Client: What is the target, and where does the binder sit on it?

Consultant: It is SUKH-1, an SMI1/KNR4 family protein from Eubacteriales. The minibinder sits against helices and loops that present aromatic and aliphatic side chains alongside acidic ones. All structures and binding effects here are model predictions, so experiments might show something different.

Client: Here is the target sequence: MRSETIKLLKNLIDSTSSELNIHDYTGMTGLLSNDYRDFLNQYNGGEGNIGENTYLHLWNFEDIEELNDDYGSAEFLTDIILIGSDGGDAAYGINSKGKYIEVPFIGMDDDEVNVIAGDFDGFIEYLNNKQ

And the starting binder: NERKRRLREIIEMVEERKPEPPYPDPFFVKLYAELTKLAELGDSPEVQEAINLAVALFNGEADDLEGLNRIEAIARELLAE

A model of the two together, with the target as the first chain:
């Protein structure tokens, strides 16, 4: 993770690091990309503003599978795990190629998925520049 | 039939959730999804009203219990047809 990314995340991760040793990526969590697993092991999610226009809530590791089950994401999305939201209608997730995606919660469907970044640094950059 | 089965499922999910506030966002998203599946089997002004209520509930723009009661009432009326 680049130093620019850490600086942009400071509002989300400002309080405490978790330093998790997550080893069991089974079920849907097997879709989590290597760079996102690294993030979760350092900070275990977080919540706050990115740039001037975007709120980001990245869920704790222990909540990710339950929230995907609760939203029923596997019913509407193919090989995508949701990892958080903008606090509104935008859901964020990771596809089977390790790419980061954006999709609405209301009307969630594969056809509404927008691939927004190729890695976690790019994902945070996208959100920093989002209007 | 399939339409009536979906109406019963909507009624059940609302009845099961109503006594357990607060209502989490995933519940409203799933309710919206079930209502849109219902519309695919036969849309009507009443189905569209229920869909709009689910969106308003998700966005915090409607009273939770009033909105859920109205969606349930719509589903029960449609089931009785």
């Amino acid at each position: 993770m680049r130093s620019e990314t850490i600086k942009l995340l400071k509002n989300l991760i400002d309080s405490t690091s978790s330093e998790l040793n997550i080893h069991d990526y089974t079920g849907m969590t097997g879709l989590l990309s290597n760079d996102y697993r690294d993030f979760l092991n350092q900070y275990n999610g977080g919540e706050g503003n990115i740039g001037e226009n975007t709120y980001l809530h990245l869920w704790n590791f222990e909540d990710i599978e339950e929230l995907n089950d609760d939203y029923g994401s596997a019913e509407f999305l193919t090989d995508i795990i949701l990892i958080g939201s903008d606090g509104g209608d935008a859901a964020y997730g990771i596809n089977s190629k390790g790419k980061y995606i954006e999709v609405p919660f209301i009307g969630m469907d594969d056809d509404e998925v927008n691939v927004i970044a190729g890695d976690f640094d790019g994902f945070i950059e996208y959100l920093n520049n989002k209007q | 039939n399939e339409r009536k089965r979906r109406l019963r499922e909507i009624i059940e999910m609302v009845e099961e959730r109503k006594p357990e506030p607060p209502y989490p966002d995933p519940f409203f998203v799933k309710l919206y999804a079930e209502l849109t599946k219902l519309a695919e089997l036969g849309d009507s002004p009443e189905v569209q009203e229920a869909i709009n209520l689910a969106v308003a509930l998700f966005n915090g723009e409607a009273d939770d219990l009033e909105g859920l009661n109205r969606i349930e009432a719509i589903a029960r009326e449609l089931l009785a047809e």

How do they meet?

Consultant: Mostly through the binder's second helix, which lies against target Asp70, Tyr71, Glu75, Phe76, Phe105 and Ile106. From the third helix, binder Phe58 reaches target Gly88, Asp89, Phe105 and Ile106.

Client: Each replacement is in the binder, and each variant is compared with the current lead, initially the starting design. What about arginine in place of Lys37?

Consultant: Predicted affinity is about unchanged, so lysine stays. Lys37, in the second helix, forms a salt bridge with target Glu75, whereas arginine rests against target Phe76. The new packing may offset the lost charge pair.

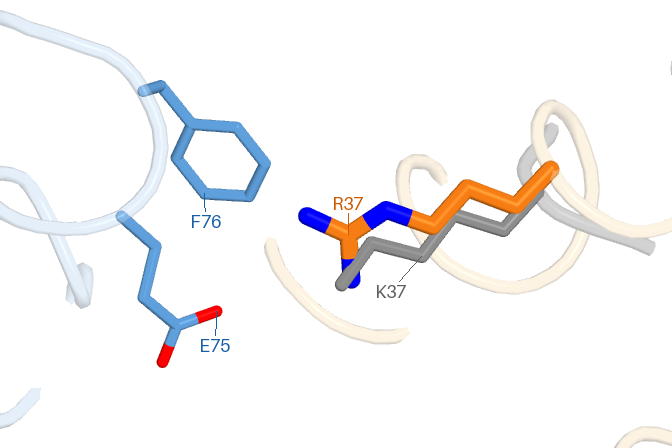
Arginine in place of Lys37 with target Glu75 and Phe76, showing the old side chain in gray, the new in orange and target residues in blue. Each close-up shows one of several predicted models, with close polar atoms joined by dashes; the text goes by what most predictions agree on, which may be fewer bonds.

Client: And glutamine in place of Glu34?

Consultant: Predicted affinity falls, and Glu34 stays. This second-helix glutamate sits near target Glu75, so removing its charge might seem helpful. Glutamine makes no steady contact, while binder Pro22 gains packing with target Leu67 and binder Tyr23 meets target Gly87, hydrogen bonding to its backbone. These contacts don't explain the loss.

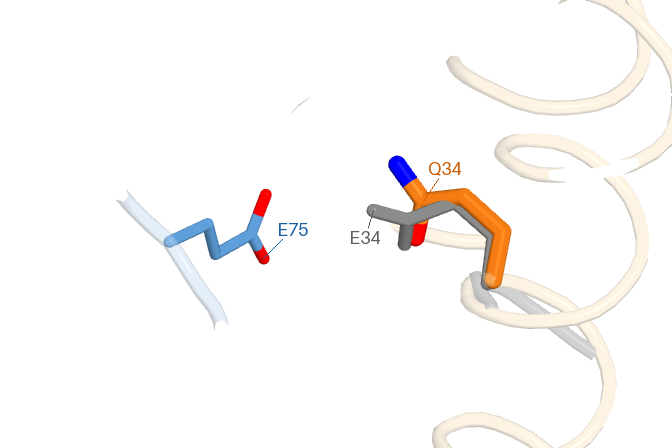
Glutamine in place of Glu34, with target Glu75.

Client: What about proline in place of Asp25, with serine in place of Pro26?

Consultant: This variant outperforms the start in silico and becomes the current lead. Asp25 lies against target Tyr71, which proline only grazes, while serine keeps Pro26's contacts with target Asp70 and Tyr71. Shifting proline at the beginning of the second helix, or removing an acid near an acidic surface, could help, but neither replacement is isolated.

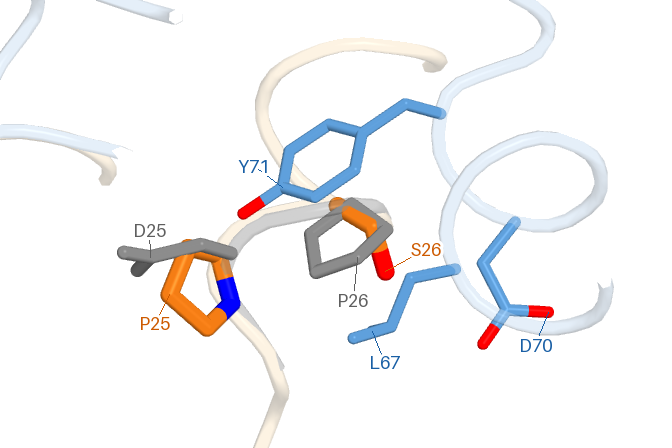
Proline in place of Asp25 and serine in place of Pro26, with target Leu67, Asp70 and Tyr71.

Client: Glutamate in place of Arg5?

Consultant: Predicted affinity holds level, and Arg5 remains. Neither side chain makes steady target contact from the first helix, which probably explains why reversing the charge matters so little.

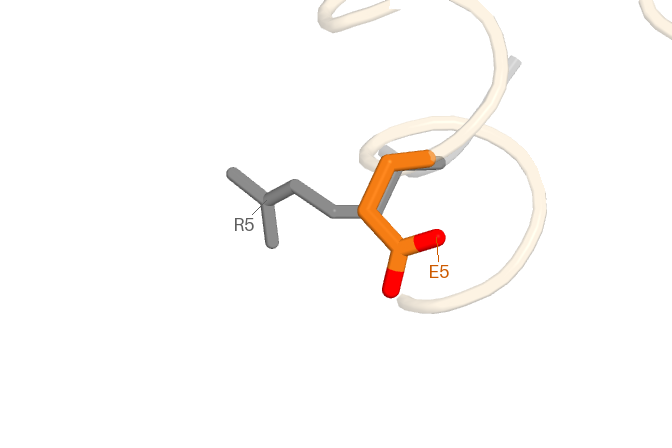
Glutamate in place of Arg5, with no target residue near enough to draw.

Client: How about aspartate in place of Ser26 and lysine in place of Ala33?

Consultant: That brings a large predicted loss, and neither is kept. Ser26 meets target Asp70 and Tyr71, and Ala33, farther along the helix, meets target Phe76, but the variant cannot be placed reliably. Aspartate might repel target Asp70, or lysine might fit poorly beside the aromatic ring.

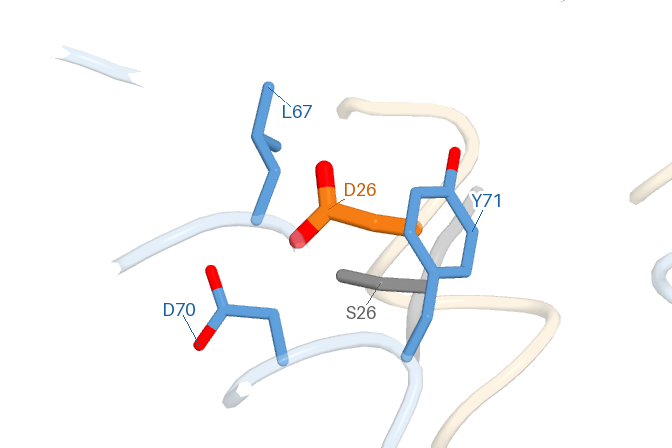
Aspartate in place of Ser26, with target Leu67, Asp70 and Tyr71.

Client: And aspartate in place of Ala33?

Consultant: Predicted affinity rises, so Asp33 joins the current lead. Like alanine, it sits against target Phe76. The position evidently accommodates a polar side chain, though the unchanged contact doesn't account for the gain.

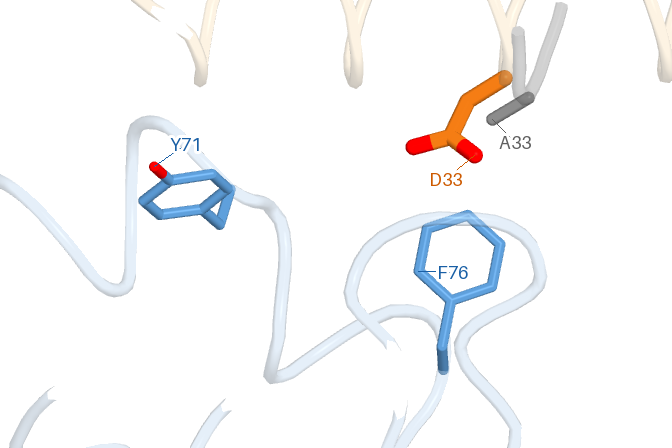
Aspartate in place of Ala33, with target Tyr71 and Phe76.

Client: What happens with leucine in place of both Pro25 and Phe58?

Consultant: By the model, this variant is far less likely to bind, and it is dropped. Pro25 only brushes target Tyr71, but Phe58 spans target Gly88, Asp89, Phe105 and Ile106. With the leucines, no dependable binding arrangement emerges. Leucine may cover those loops less well than a broad ring, although losing proline could also matter.

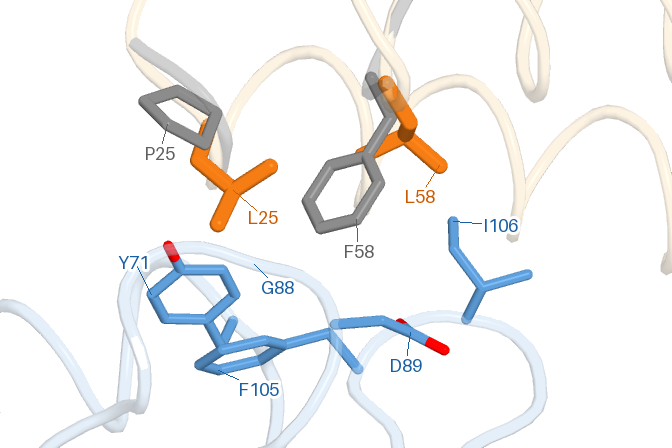
Leucine in place of Pro25 and Phe58, laid onto the earlier design's pose, with target Tyr71, Gly88, Asp89, Phe105 and Ile106.

Client: Glutamine in place of Asp33, with leucine in place of Ala75?

Consultant: The pair gives a predicted gain, and both carry forward. Glutamine keeps the contact with target Phe76 and adds a hydrogen bond to the backbone of target Tyr71. It is longer than aspartate and has an amide that can donate such a bond, a plausible reason for the gain. Binder position 75, in the fourth helix, has no steady target contact either way, but leucine could contribute indirectly.

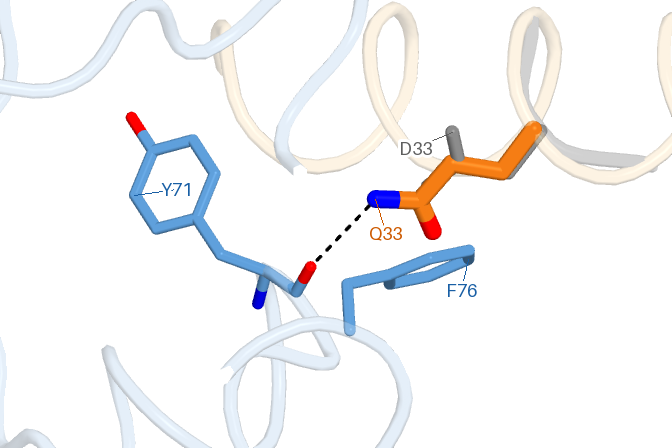
Glutamine in place of Asp33, with target Tyr71 and Phe76.

Client: What about leucine in place of Ser26 and phenylalanine in place of Gln33?

Consultant: Predicted affinity falls sharply, so the current lead stands. Ser26 fits against target Asp70 and Tyr71, and Gln33 bonds to the latter's backbone, whereas the variant's position on the target is uncertain. Phenylalanine's side chain cannot supply that bond, and either hydrophobic replacement might crowd the interface.

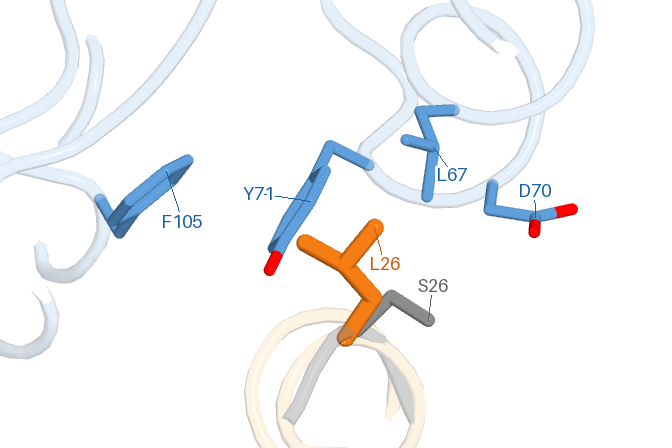
Leucine in place of Ser26, laid onto the earlier design's pose, with target Leu67, Asp70, Tyr71 and Phe105.

Client: Histidine in place of Ser26?

Consultant: It performs about equally in silico, and serine stays. Histidine keeps the contacts with target Asp70 and Tyr71, suggesting that this position has room for a larger side chain, at least a polar one.

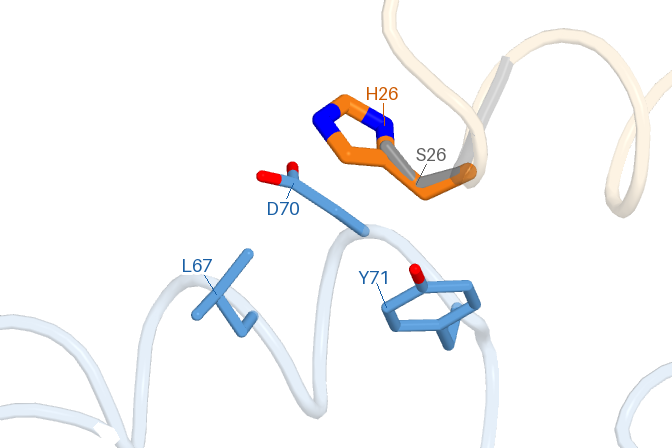
Histidine in place of Ser26, with target Leu67, Asp70 and Tyr71.

Client: And alanine in place of both Ser26 and Val55?

Consultant: This variant underperforms in silico and is set aside. Position 26 still meets target Asp70 and Tyr71, and position 55, in the third helix, still grazes target Ile106. Binder Lys30 even gains a salt bridge with target Glu75. Losing serine's hydroxyl or valine's bulk may be costly, but the contacts don't settle it.

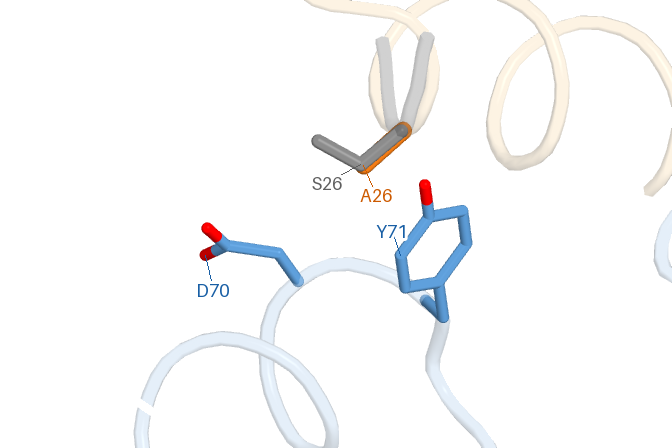
Alanine in place of Ser26, with target Asp70 and Tyr71.

Client: How does leucine in place of Pro25 fare with valine in place of Ser26?

Consultant: The predicted loss is large, and neither carries forward. Leucine retains a glancing contact with target Tyr71 and also brushes target Gly87 and Gly88, while valine keeps serine's partners. With so little change in contacts, one possibility is that proline and serine suit the start of the helix better than two branched hydrophobic residues.

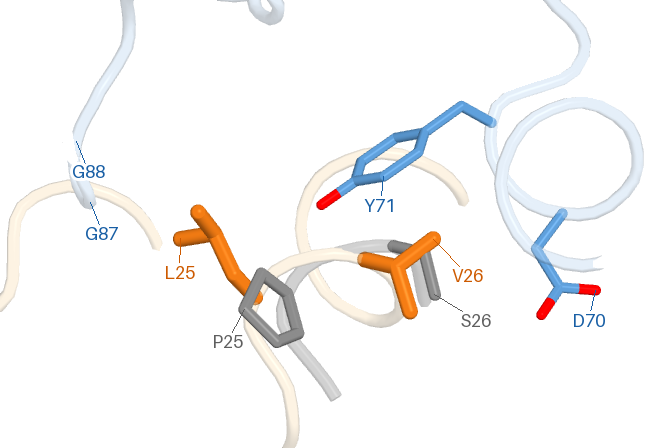
Leucine in place of Pro25 and valine in place of Ser26, with target Asp70, Tyr71, Gly87 and Gly88.

Client: Glutamine in place of Ser26, with leucine in place of Tyr32?

Consultant: The model makes this variant less likely to bind, so it is not kept. Glutamine adds target Leu67 to serine's contacts. However, Tyr32, in the second helix, covers target Ile106 and Gly107, and leucine reaches only Ile106. Binder Val29 also loses target Phe105. Reduced coverage of that loop may outweigh the added contact.

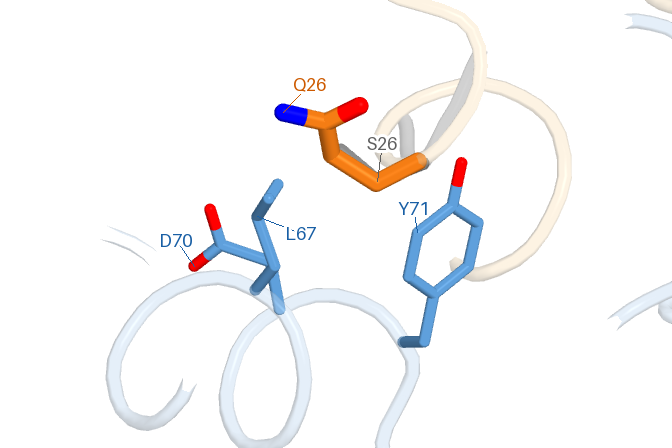
Glutamine in place of Ser26, with target Leu67, Asp70 and Tyr71.

Client: What about asparagine in place of Lys30?

Consultant: Predicted affinity falls, and lysine stays. From the second helix, Lys30 lightly touches target Asp70, Gly72 and Glu75. Asparagine hydrogen bonds to the backbone of target Asp70, but binder Gln33 loses its bond to target Tyr71. That may be a poor exchange, especially as it also removes a positive charge near target acids.

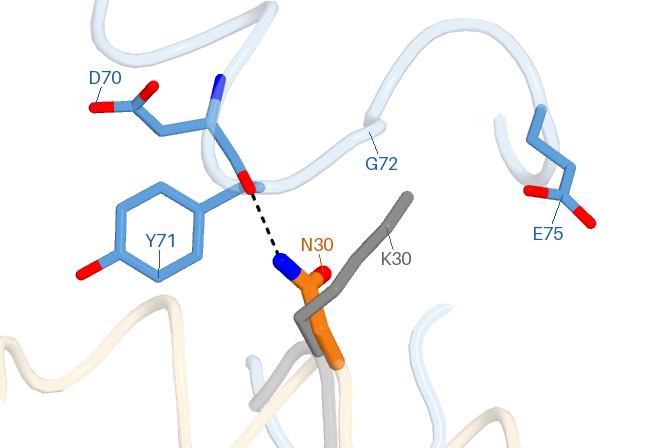
Asparagine in place of Lys30, with target Asp70, Tyr71, Gly72 and Glu75.

Client: Serine in place of Pro25, with alanine in place of Glu40?

Consultant: The result is a predicted loss, leaving the current lead unchanged. Serine grazes target Tyr71 just as proline does, and position 40, later in the same helix, has no steady target contact before or after. Proline's rigidity may be useful, though the two effects can't be separated.

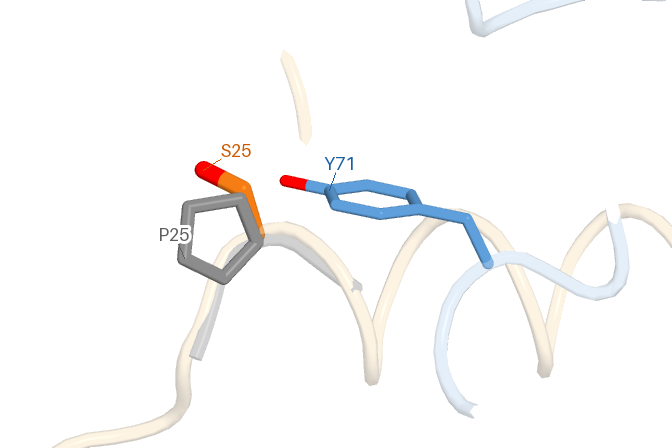
Serine in place of Pro25, with target Tyr71.

Client: And glutamate in place of Phe58?

Consultant: Predicted affinity falls steeply, so Phe58 remains. Glutamate still meets target Ile106, but loses the ring's packing against target Gly88, Asp89 and Phe105, and brings negative charge close to that aspartate. Lost hydrophobic coverage and repulsion probably both contribute.

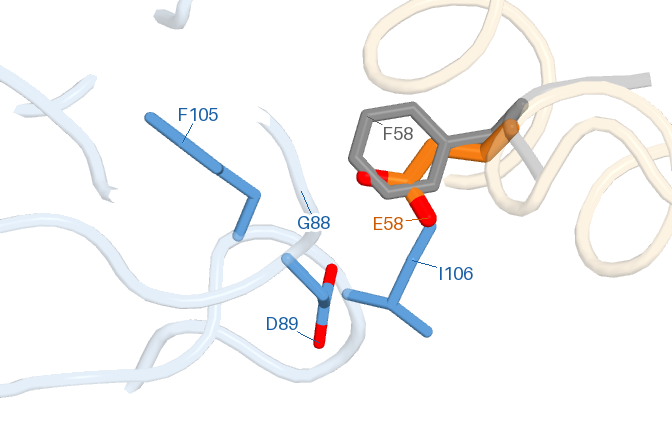
Glutamate in place of Phe58, with target Gly88, Asp89, Phe105 and Ile106.

Client: What about phenylalanine in place of Pro25 and histidine in place of Tyr32?

Consultant: In silico it underperforms by a wide margin and is discarded. Pro25 skims target Tyr71 and Tyr32 covers target Ile106 and Gly107, but the variant has no trustworthy placement. Histidine's smaller, more polar ring may suit that loop poorly, or phenylalanine may disturb the start of the helix.

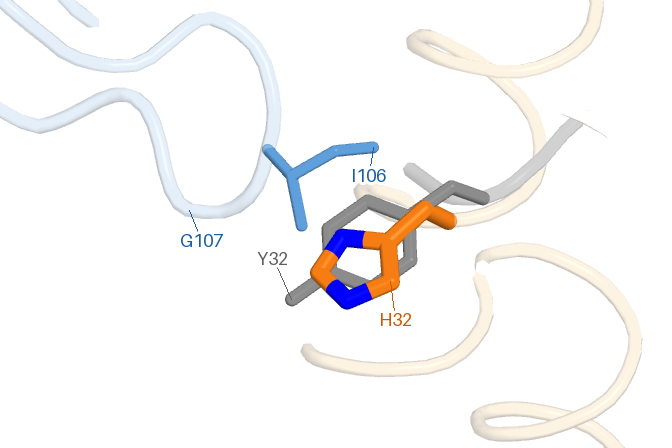
Histidine in place of Tyr32, with target Ile106 and Gly107.

Client: Histidine in place of Ser26, with arginine in place of Gln33?

Consultant: Binding is far less likely, by the model, and the current lead stays. Histidine preserves serine's contacts, and arginine keeps both the backbone bond to target Tyr71 and the packing against target Phe76. Yet binder Val29 loses target Phe105. Since histidine alone changes little, arginine or the combination is implicated, perhaps because the longer side chain shifts the helix.

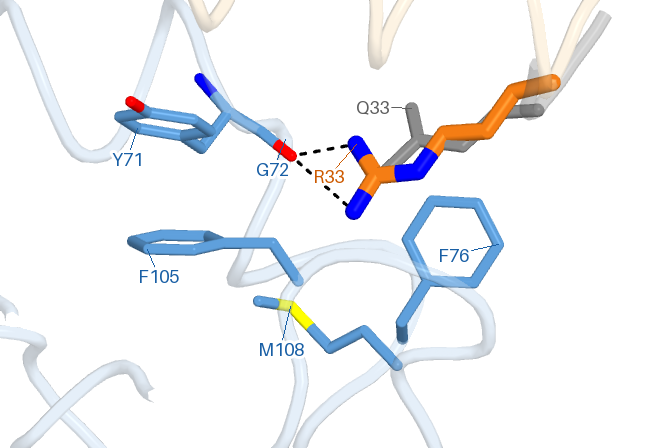
Arginine in place of Gln33, with target Tyr71, Gly72, Phe76, Phe105 and Met108.

Client: Which design comes out best overall?

Consultant: The one carrying Pro25, Ser26, Gln33 and Leu75. It far outperforms the start in silico, and its interface is predicted with confidence.

Its sequence is: NERKRRLREIIEMVEERKPEPPYPPSFFVKLYQELTKLAELGDSPEVQEAINLAVALFNGEADDLEGLNRIEAILRELLAE

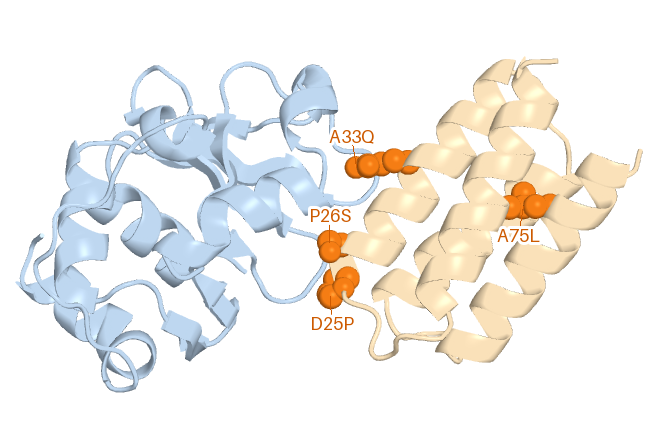
The final complex, with the target in pale blue, the binder in pale orange and side chains that differ from the start as orange spheres.

Client: So what does this target want from a binder?

Consultant: The predictions favor hydrophobic coverage of its loops: an aromatic ring at binder position 58 across target Gly88, Asp89, Phe105 and Ile106, tyrosine at 32 over target Ile106 and Gly107, and valine at 29 against target Tyr71 and Phe105.

Around these, they favor polar residues. Binder Gln33 bonds to the backbone of target Tyr71 while lying against target Phe76, and serine or histidine at 26, following Pro25, meets target Asp70 and Tyr71. Binder Lys37 pairs with target Glu75, though arginine does about as well through packing. Binder Lys30 and Glu34 both fare better than the amides tried there.

The predictions argue most directly against glutamate at 58. Lysine, arginine or phenylalanine at 33, hydrophobic residues or aspartate at 26, and replacing Pro25 or Tyr32 also look worth avoiding, although each of those warnings comes from paired replacements.